Interviewer: The target is a nitroreductase domain-containing protein from Mycobacterium.

Target sequence: MSIEPAKYVRDWRLGDWTIDSAARAGGYAVGLGPSRFDYQPRDGRGLTIPPPGTASALGSVRSFAPLGLDDTRLAALATPISRGPSGMGYGSAGGLYPVHTYLIRPARGRAEIWYAHTDRLRLLLIDVVDAEAVTNVLIEKWAWPCGTLAVLVLDFRRVTDKYGHRGLRFATIEAGELAQMLREKARELSLHSCVVGGYADAAVVDLLGLPPDWYGAALTIAIGERDQACPPQDAGDA

Starting binder sequence: MTLEEQWEKLFEEPVELRRQNRQKRAAGELSDEDKEKLMMAFYQYQQVSINIPDEKGLEIAKELLAIAREILSR

Computed backbone of the complex, before any changes:
């Protein structure tokens, strides 16, 4: 017997946006001060953090060439999150693996929707839609078209039977881990990326053909070759 | 025809039916009940095609598409 998604799912959805949600207005915080704690009035028993090298930086790029990725690089993006000889490429709480990965690729006025079946090592084409259907789910219009738009989807029922509301927290954290793994892989493939939080949640789930009571879009990631006119920015934008 | 070829041949129909579904939803031509039935039929088709790509899965997939086709042809 299926149990209706508990209030945990409804609470998680309180953060949902629609296309008509208020856009993040340009602005700045006045009077907030530094974003880091200042615990030391003087240098005491501290250790110096070795500075990162330039090769370790993952900048965010927000202007992409509009051409879809080739088949080889599209499929290779999923490698680090897929099953290898020693198991999956990442750990999941309780071994549940509640995050599904979709890759959306532009194709001549259309968009291909691919599912990453990470156990079978297959990228499966599940739908083709008009390119405008993808544009219409994004608040951040710069994010499409690009080489591919990755969508990380939480499978709510997979975690709530075991962990209740805490399972949704675990799954959300795991989506962030996968996003970082995908962005690192994109860099290996000479691609750029940006995590995109500005999308209409229900519209994304609907685009993917998923019941909104059972699935939620945790993150999207724009991936592709950069538009030469736009320099990289720091990770983490709105 | 091989099983894999049968699945590949089948693929074009759900793409077209989903397109029709989106059109009718945008036009307000579907009841709330039919919207739910279509969503579940397409979701179940997707799950079967991903997880049960054998001959039993193919038969279930065809039945699910027939449900969607009937609703969309009204």
């Amino acid at each position: 017997m299926s149990i209706e998604p508990a209030k945990y799912v409804r609470d998680w959805r309180l953060g949902d946006w629609t296309i008509d949600s208020a856009a993040r207005a340009g602005g700045y915080a006045v009077g907030l001060g530094p974003s880091r704690f200042d615990y030391q009035p003087r240098d005491g028993r501290g250790l110096t953090i070795p500075p990162p090298g330039t090769a370790s930086a993952l900048g965010s790029v927000r202007s992409f060439a509009p051409l879809g990725l080739d088949d080889t690089r599209l499929a290779a993006l999923a490698t680090p999150i897929s099953r290898g000889p020693s198991g999956m490429g990442y750990g999941s709480a309780g071994g549940l693996y509640p995050v599904h990965t979709y890759l959306i690729r532009p194709a001549r006025g259309r968009a291909e929707i691919w599912y990453a079946h990470t156990d079978r090592l297959r990228l499966l084409l599940i739908d083709v839609v008009d390119a405008e259907a993808v544009t219409n789910v994004l608040i951040e219009k710069w994010a499409w078209p690009c080489g591919t738009l990755a969508v990380l989807v939480l499978d709510f029922r997979r975690v709530t039977d075991k962990y209740g509301h805490r399972g949704l927290r675990f799954a959300t954290i795991e989506a962030g881990e996968l996003a970082q793994m995908l962005r690192e892989k994109a860099r290996e493939l000479s691609l750029h990326s940006c995590v995109v939080g500005g999308y209409a949640d229900a519209a994304v789930v609907d685009l993917l053909g998923l019941p909104p009571d059972w699935y939620g879009a945790a993150l999207t990631i724009a991936i592709g070759e950069r538009d030469q006119a736009c320099p990289p920015q720091d990770a983490g934008d709105a | 025809m091989t099983l894999e070829e049968q699945w590949e041949k089948l693929f074009e129909e759900p793409v077209e039916l989903r397109r029709q579904n989106r059109q009718k939803r945008a036009a307000g031509e579907l009841s709330d009940e039919d919207k739910e039935k279509l969503m579940m039929a397409f979701y179940q088709y997707q799950q079967v095609s991903i997880n049960i790509p054998d001959e039993k899965g193919l038969e279930i997939a065809k039945e699910l598409l027939a449900i969607a086709r009937e609703i969309l042809s009204r």

Designer: Every structure and binding outcome here is computed, and none is measured.

Interviewer: How would you characterise binding after the binder substitutions R22E and I50Y?

Designer: Greatly impaired in the prediction, with no reliable pose. Binder Arg22, in helix 1, forms a salt bridge with target Asp127, which glutamate would probably repel. Binder Ile50, in helix 2, rests against target Tyr115, Leu124 and Ile126, where tyrosine may fit poorly. The starting binder remains the working design.

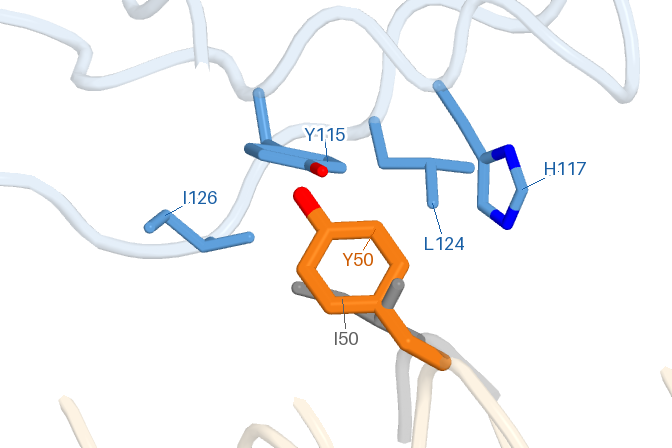
I50Y overlaid on the earlier pose near target Tyr115, His117, Leu124 and Ile126, with the old side chain gray, the new one orange and target residues blue. The close-ups each come from a single predicted structure, whose polar contacts are dashed; the description keeps to bonds found in a majority of the models.

Interviewer: Briefly, what is the expected effect of M39W and Y43I?

Designer: They are expected to diminish binding sharply, and the binder cannot be placed with confidence. In its helix 2, Met39 lies against target Pro211 and Pro212, while Tyr43 touches target Leu210, Pro211 and Trp214 and hydrogen-bonds to Tyr215. Isoleucine cannot make that bond, and tryptophan may crowd the prolines.

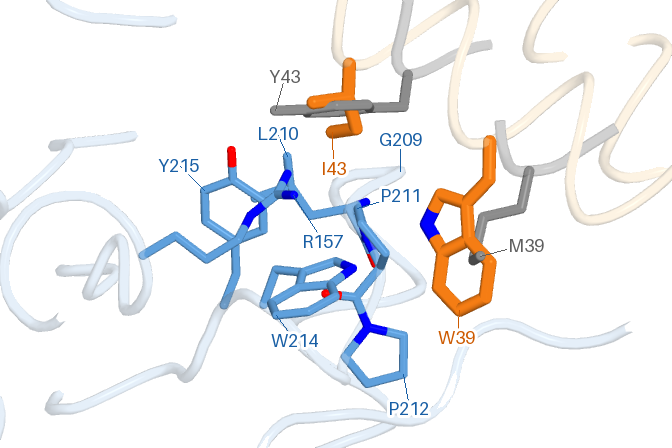
Y43I and M39W beside target Leu210, Pro211, Pro212, Trp214 and Tyr215.

Interviewer: Where do F11I and P53G stand relative to the working design?

Designer: Likely far weaker, with no dependable complex. Binder Phe11, in helix 1, covers the target strand from Leu125 to Val128, and isoleucine offers less surface. Binder Pro53 touches target Arg120 from a loop that glycine could loosen. Either might be responsible.

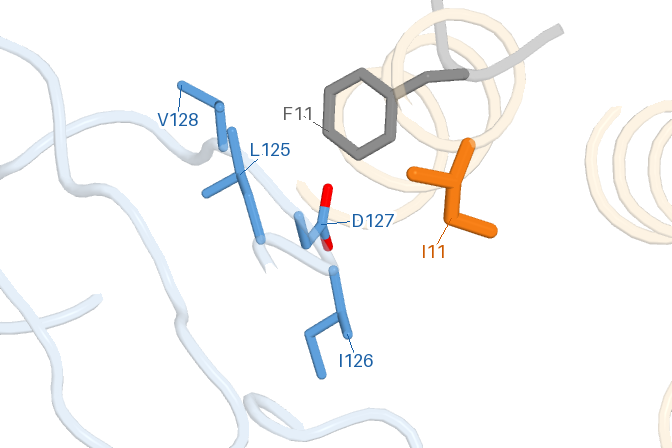
F11I superimposed on the earlier pose, with target Leu125, Ile126, Asp127 and Val128.

Interviewer: True or false: Q20E with E63K strengthens predicted binding.

Designer: True, modelled binding improves, and both enter the working design. Binder positions 20, in helix 1, and 63, in helix 3, have no steady target contact before or after, so contacts do not explain the gain. The altered charges might act on the binder's own helices.

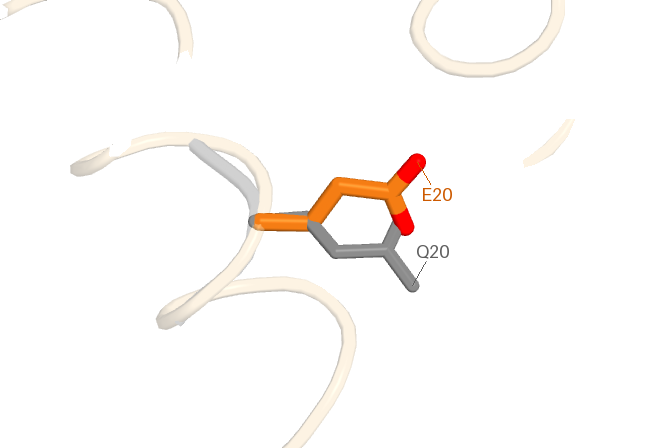
Q20E, with no target residue near enough to be drawn.

Interviewer: What is the binding outcome of R19G and M39Y?

Designer: Severely impaired predicted binding, without a trustworthy pose. Binder Arg19 sits near the like charge of target Arg110, so removing it could help, but glycine tends to destabilise helices. Tyrosine at binder position 39 may also fit against target Pro211 less readily than flexible methionine.

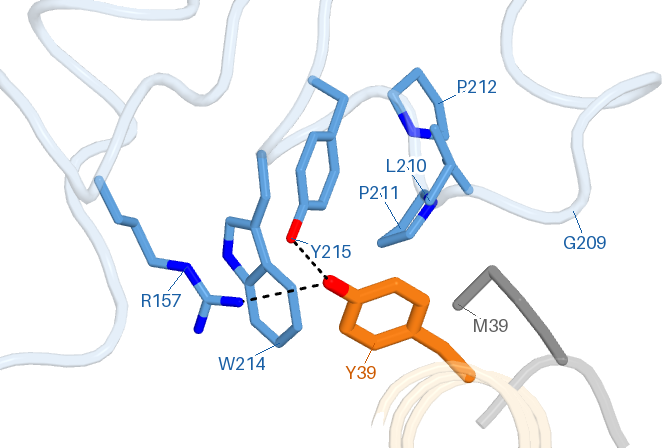
M39Y near target Pro211, Pro212 and Trp214.

Interviewer: In short, what should R25N and Y43R do?

Designer: They should weaken binding greatly, and the modelled placement becomes uncertain. Binder Arg25, in helix 1, forms a salt bridge with target Asp206, which neutral asparagine cannot do. Arginine at binder position 43 would bring charge to the largely hydrophobic patch around target Leu210 and Trp214.

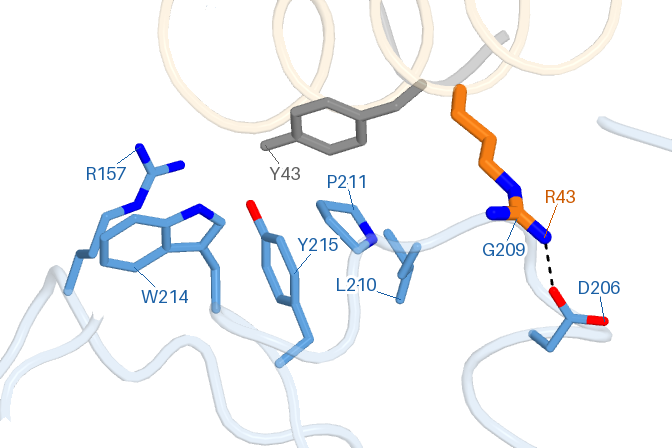
Y43R beside target Leu210, Pro211, Trp214 and Tyr215.

Interviewer: How do R18F and N51Y compare with the working design?

Designer: Binding is likely much poorer, and no convincing pose emerges. Binder Arg18, in helix 1, pairs with target Asp127 and hydrogen-bonds to the Ile126 backbone. A phenylalanine ring can do neither. Binder Asn51, in helix 2, has a backbone hydrogen bond with target Arg120, so tyrosine's effect there is less obvious.

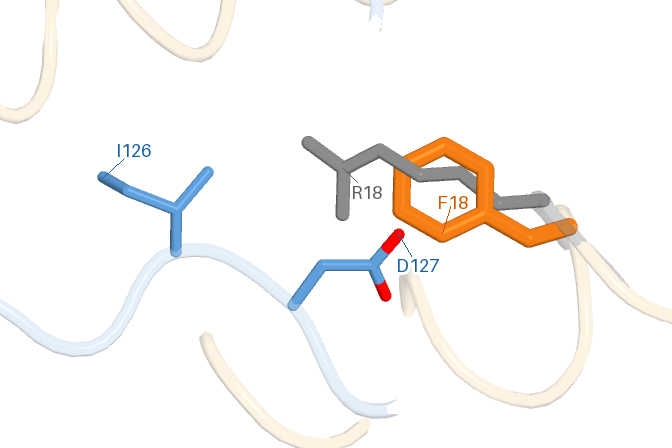
R18F laid over the earlier pose, next to target Ile126 and Asp127.

Interviewer: True or false: Q46F and P53W tighten the modelled interaction.

Designer: False, predicted binding gets far weaker, with no well-defined complex. Binder Gln46, in helix 2, hydrogen-bonds to target Tyr102 and the Leu208 backbone, which phenylalanine's side chain cannot do. Binder Pro53 only grazes target Arg120, though tryptophan could reshape its loop.

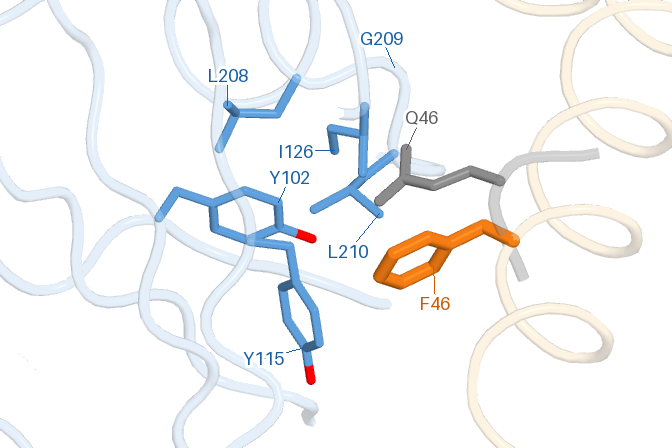
Q46F among target Tyr102, Tyr115, Ile126 and Leu208.

Interviewer: Characterise the outcome of R18H and I50H.

Designer: Heavily impaired computed binding, and the pose is unresolved. Histidine is shorter than binder Arg18 and usually neutral, so it probably cannot keep the salt bridge to target Asp127. At binder position 50 it puts a polar ring where isoleucine meets target Tyr115, His117, Leu124 and Ile126.

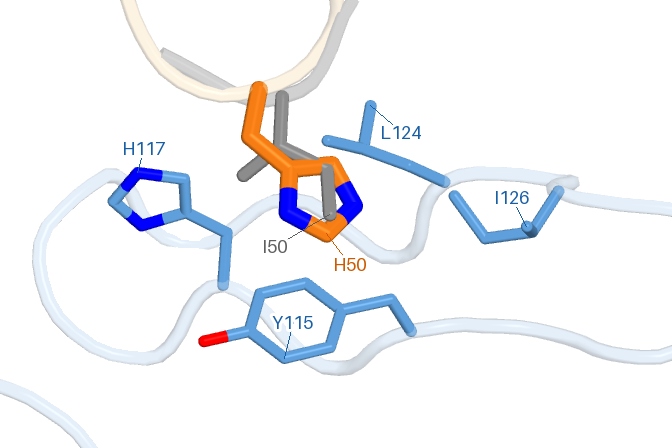
I50H overlaid on the earlier pose, with target Tyr115, His117, Leu124 and Ile126.

Interviewer: Can you give a short answer for R18Y and I50T?

Designer: They are expected to reduce binding greatly, leaving no credible placement. Tyrosine at binder position 18 can hydrogen-bond but has no positive charge for target Asp127. Threonine at 50 branches like isoleucine but is smaller and polar, so it may cover target Leu124 and Ile126 poorly.

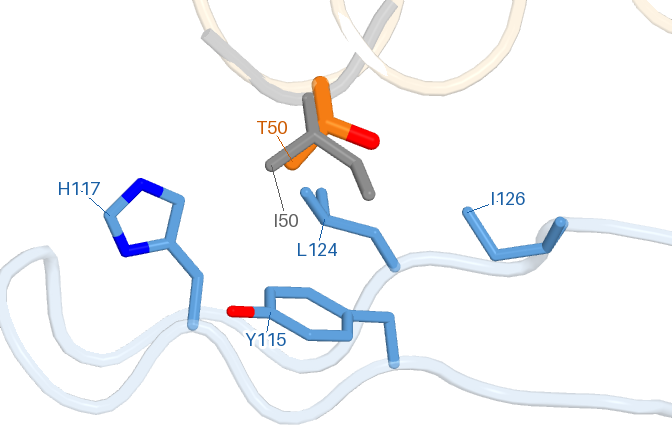
I50T superimposed on the earlier pose, near target Tyr115, His117, Leu124 and Ile126.

Interviewer: What do you expect of F11K and N51D against the working design?

Designer: Likely much weaker binding, with no reliable arrangement. Lysine removes the broad ring that binder Phe11 lays along target Leu125 to Val128. Aspartate at binder position 51 might have suited target Arg120, but the paired result cannot reveal its own effect.

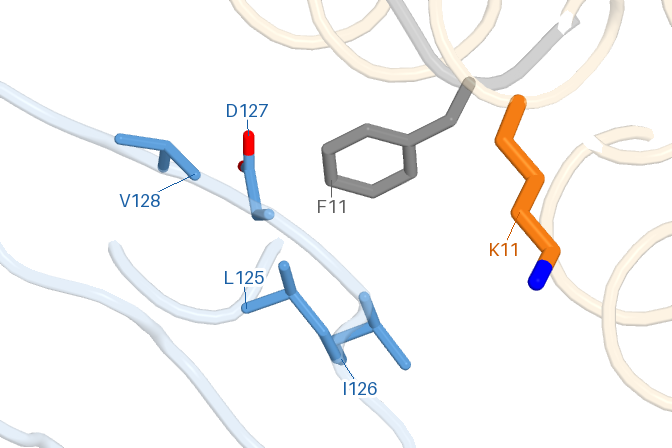
F11K alongside target Leu125, Ile126, Asp127 and Val128.

Interviewer: True or false: R18A and R19L improve computed binding.

Designer: False, it falls steeply and the pose becomes doubtful. Leucine at binder position 19 removes the like charge near target Arg110, but alanine at 18 cannot reach target Asp127 or the Ile126 backbone. Every replacement of Arg18 so far fares badly, which suggests it matters, although each comes with another substitution.

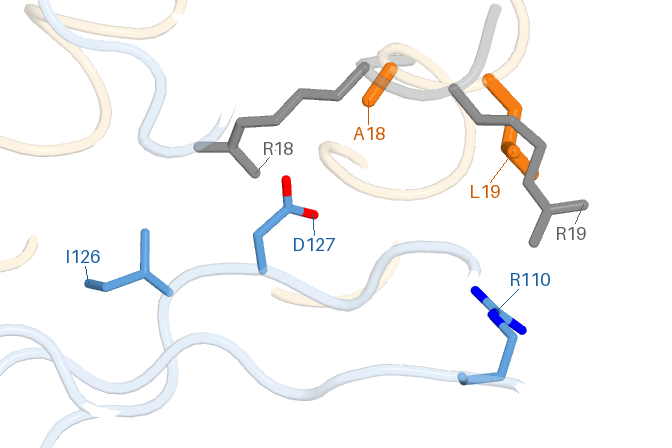
R18A and R19L laid over the earlier pose, with target Arg110, Ile126 and Asp127.

Interviewer: How would you describe binding with Q47N and I50K?

Designer: Greatly impaired in the model, which cannot settle on a pose. Binder Gln47, in helix 2, only brushes target Tyr215, so shortening it seems minor. Lysine at binder position 50 would press a charge against target Leu124 and Ile126. Like tyrosine, histidine and threonine, it is more polar than the isoleucine it replaces.

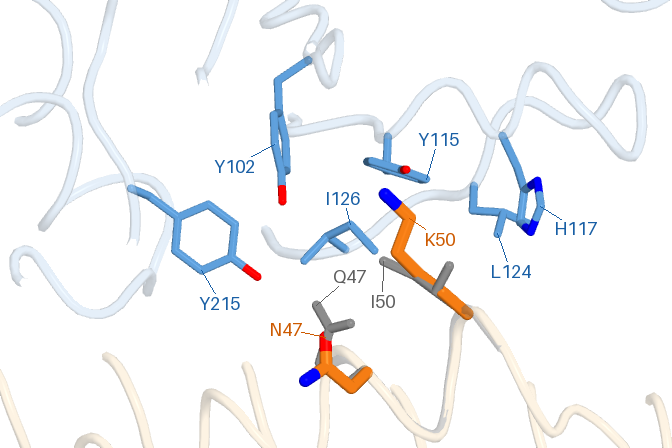
I50K and Q47N overlaid on the earlier pose, near target Tyr115, Leu124, Ile126 and Tyr215.

Interviewer: In brief, what is expected from R19Q and R22W?

Designer: A large loss of predicted binding, and no dependable pose. Glutamine is a mild way to remove binder Arg19's charge near target Arg110. Tryptophan at binder position 22, however, gives up the salt bridge with target Asp127 and adds bulk, making it the likelier cause.

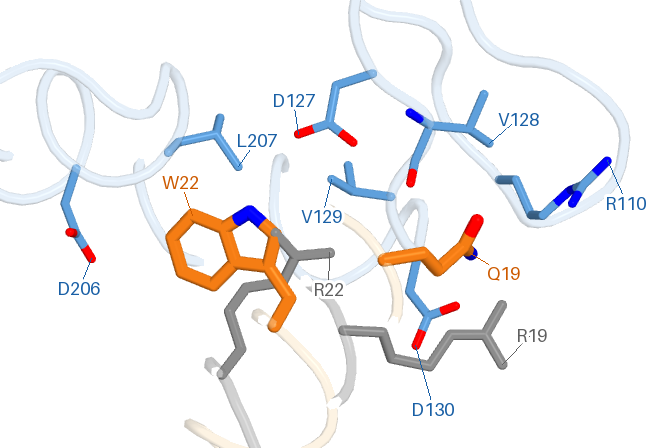
R22W and R19Q near target Arg110, Asp127, Val128 and Val129.

Interviewer: How do W7F and R25K fare against the working design?

Designer: Binding is likely far weaker. Binder position 7, in helix 1, has no steady target contact either way, and Lys25 keeps the salt bridge to target Asp206. Elsewhere, binder Arg22 gains contact with target Val129, while binder Gln46 loses its hydrogen bonds to target Tyr102 and the Leu208 backbone. That hints at a shifted fit, but the local contacts do not explain so large a drop.

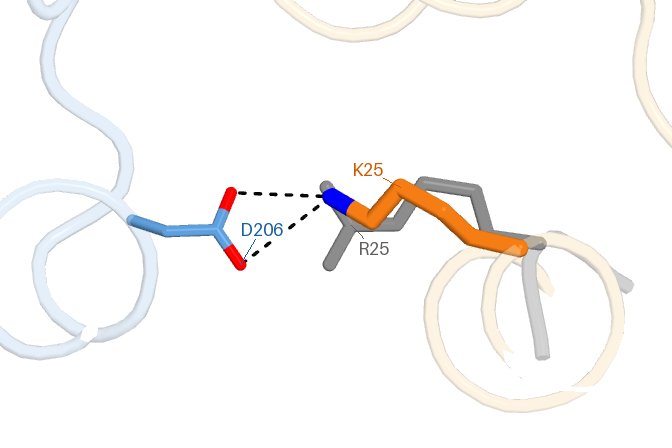
R25K beside target Asp206.

Interviewer: True or false: P14F with Q47L strengthens predicted binding.

Designer: True, modelled binding improves, and both are carried forward. Binder Pro14 has no steady target contact, whereas Phe14 rests against target Asp127, and removing proline may also steady helix 1. Binder Leu47 gives up glutamine's faint touch on target Tyr215.

Nearby, binder Arg18 gains a hydrogen bond to the target Leu207 backbone and stops packing against Asp127, though their salt bridge persists. Binder Arg22 trades its Asp127 salt bridge for contact with target Val129, and binder Arg19 no longer sits near target Arg110. Neither substitution can be credited alone.

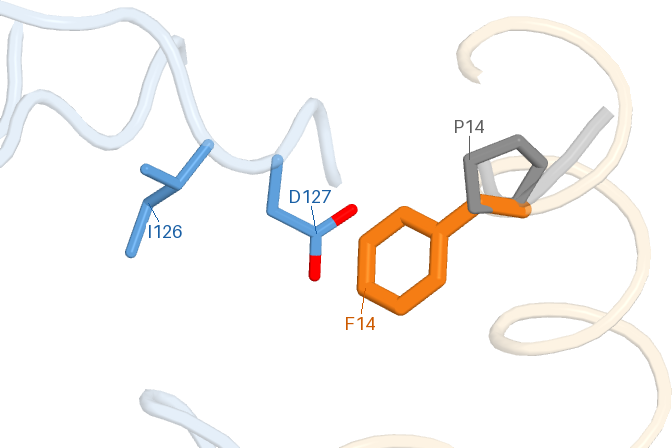
P14F next to target Ile126 and Asp127.

Interviewer: Which design is best overall?

Designer: The one carrying P14F, Q20E, Q47L and E63K. Its predicted binding is far better than the starting binder's, and its interface is modelled with confidence.

Final sequence: MTLEEQWEKLFEEFVELRRENRQKRAAGELSDEDKEKLMMAFYQYQLVSINIPDEKGLEIAKKLLAIAREILSR

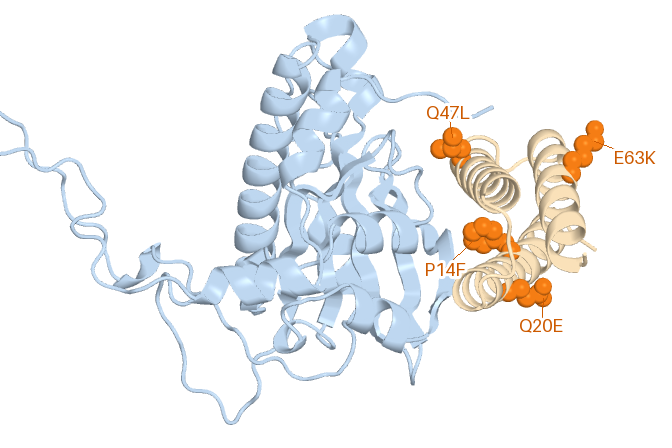
The whole final complex, with the target pale blue, the binder pale orange and the side chains that differ from the start as orange spheres.

Interviewer: What does this target want from a binder?

Designer: On binder helix 1, the predictions favor hydrophobic cover for the target strand from Leu125 to Val128, supplied by Phe11, Phe14 and Val15. They also favor arginines at binder positions 18 and 25, pairing with target Asp127 and Asp206, and at 22, lying against target Val129.

On binder helix 2, they favor flexible Met39 and Met40 against the target's Pro211, Pro212 and Trp214. Binder Tyr43 supplies a ring for that same loop and a hydrogen bond to target Tyr215. Binder Ile50 gives compact, nonpolar contact with target Tyr115, Leu124 and Ile126.

The predictions argue against removing those arginines, replacing the rings at binder positions 11 and 43, putting bulky aromatics at 39, or making 50 more polar. Since the substitutions all come in pairs, each preference is an inference. Both predicted gains come from changing positions with little or no previous target contact.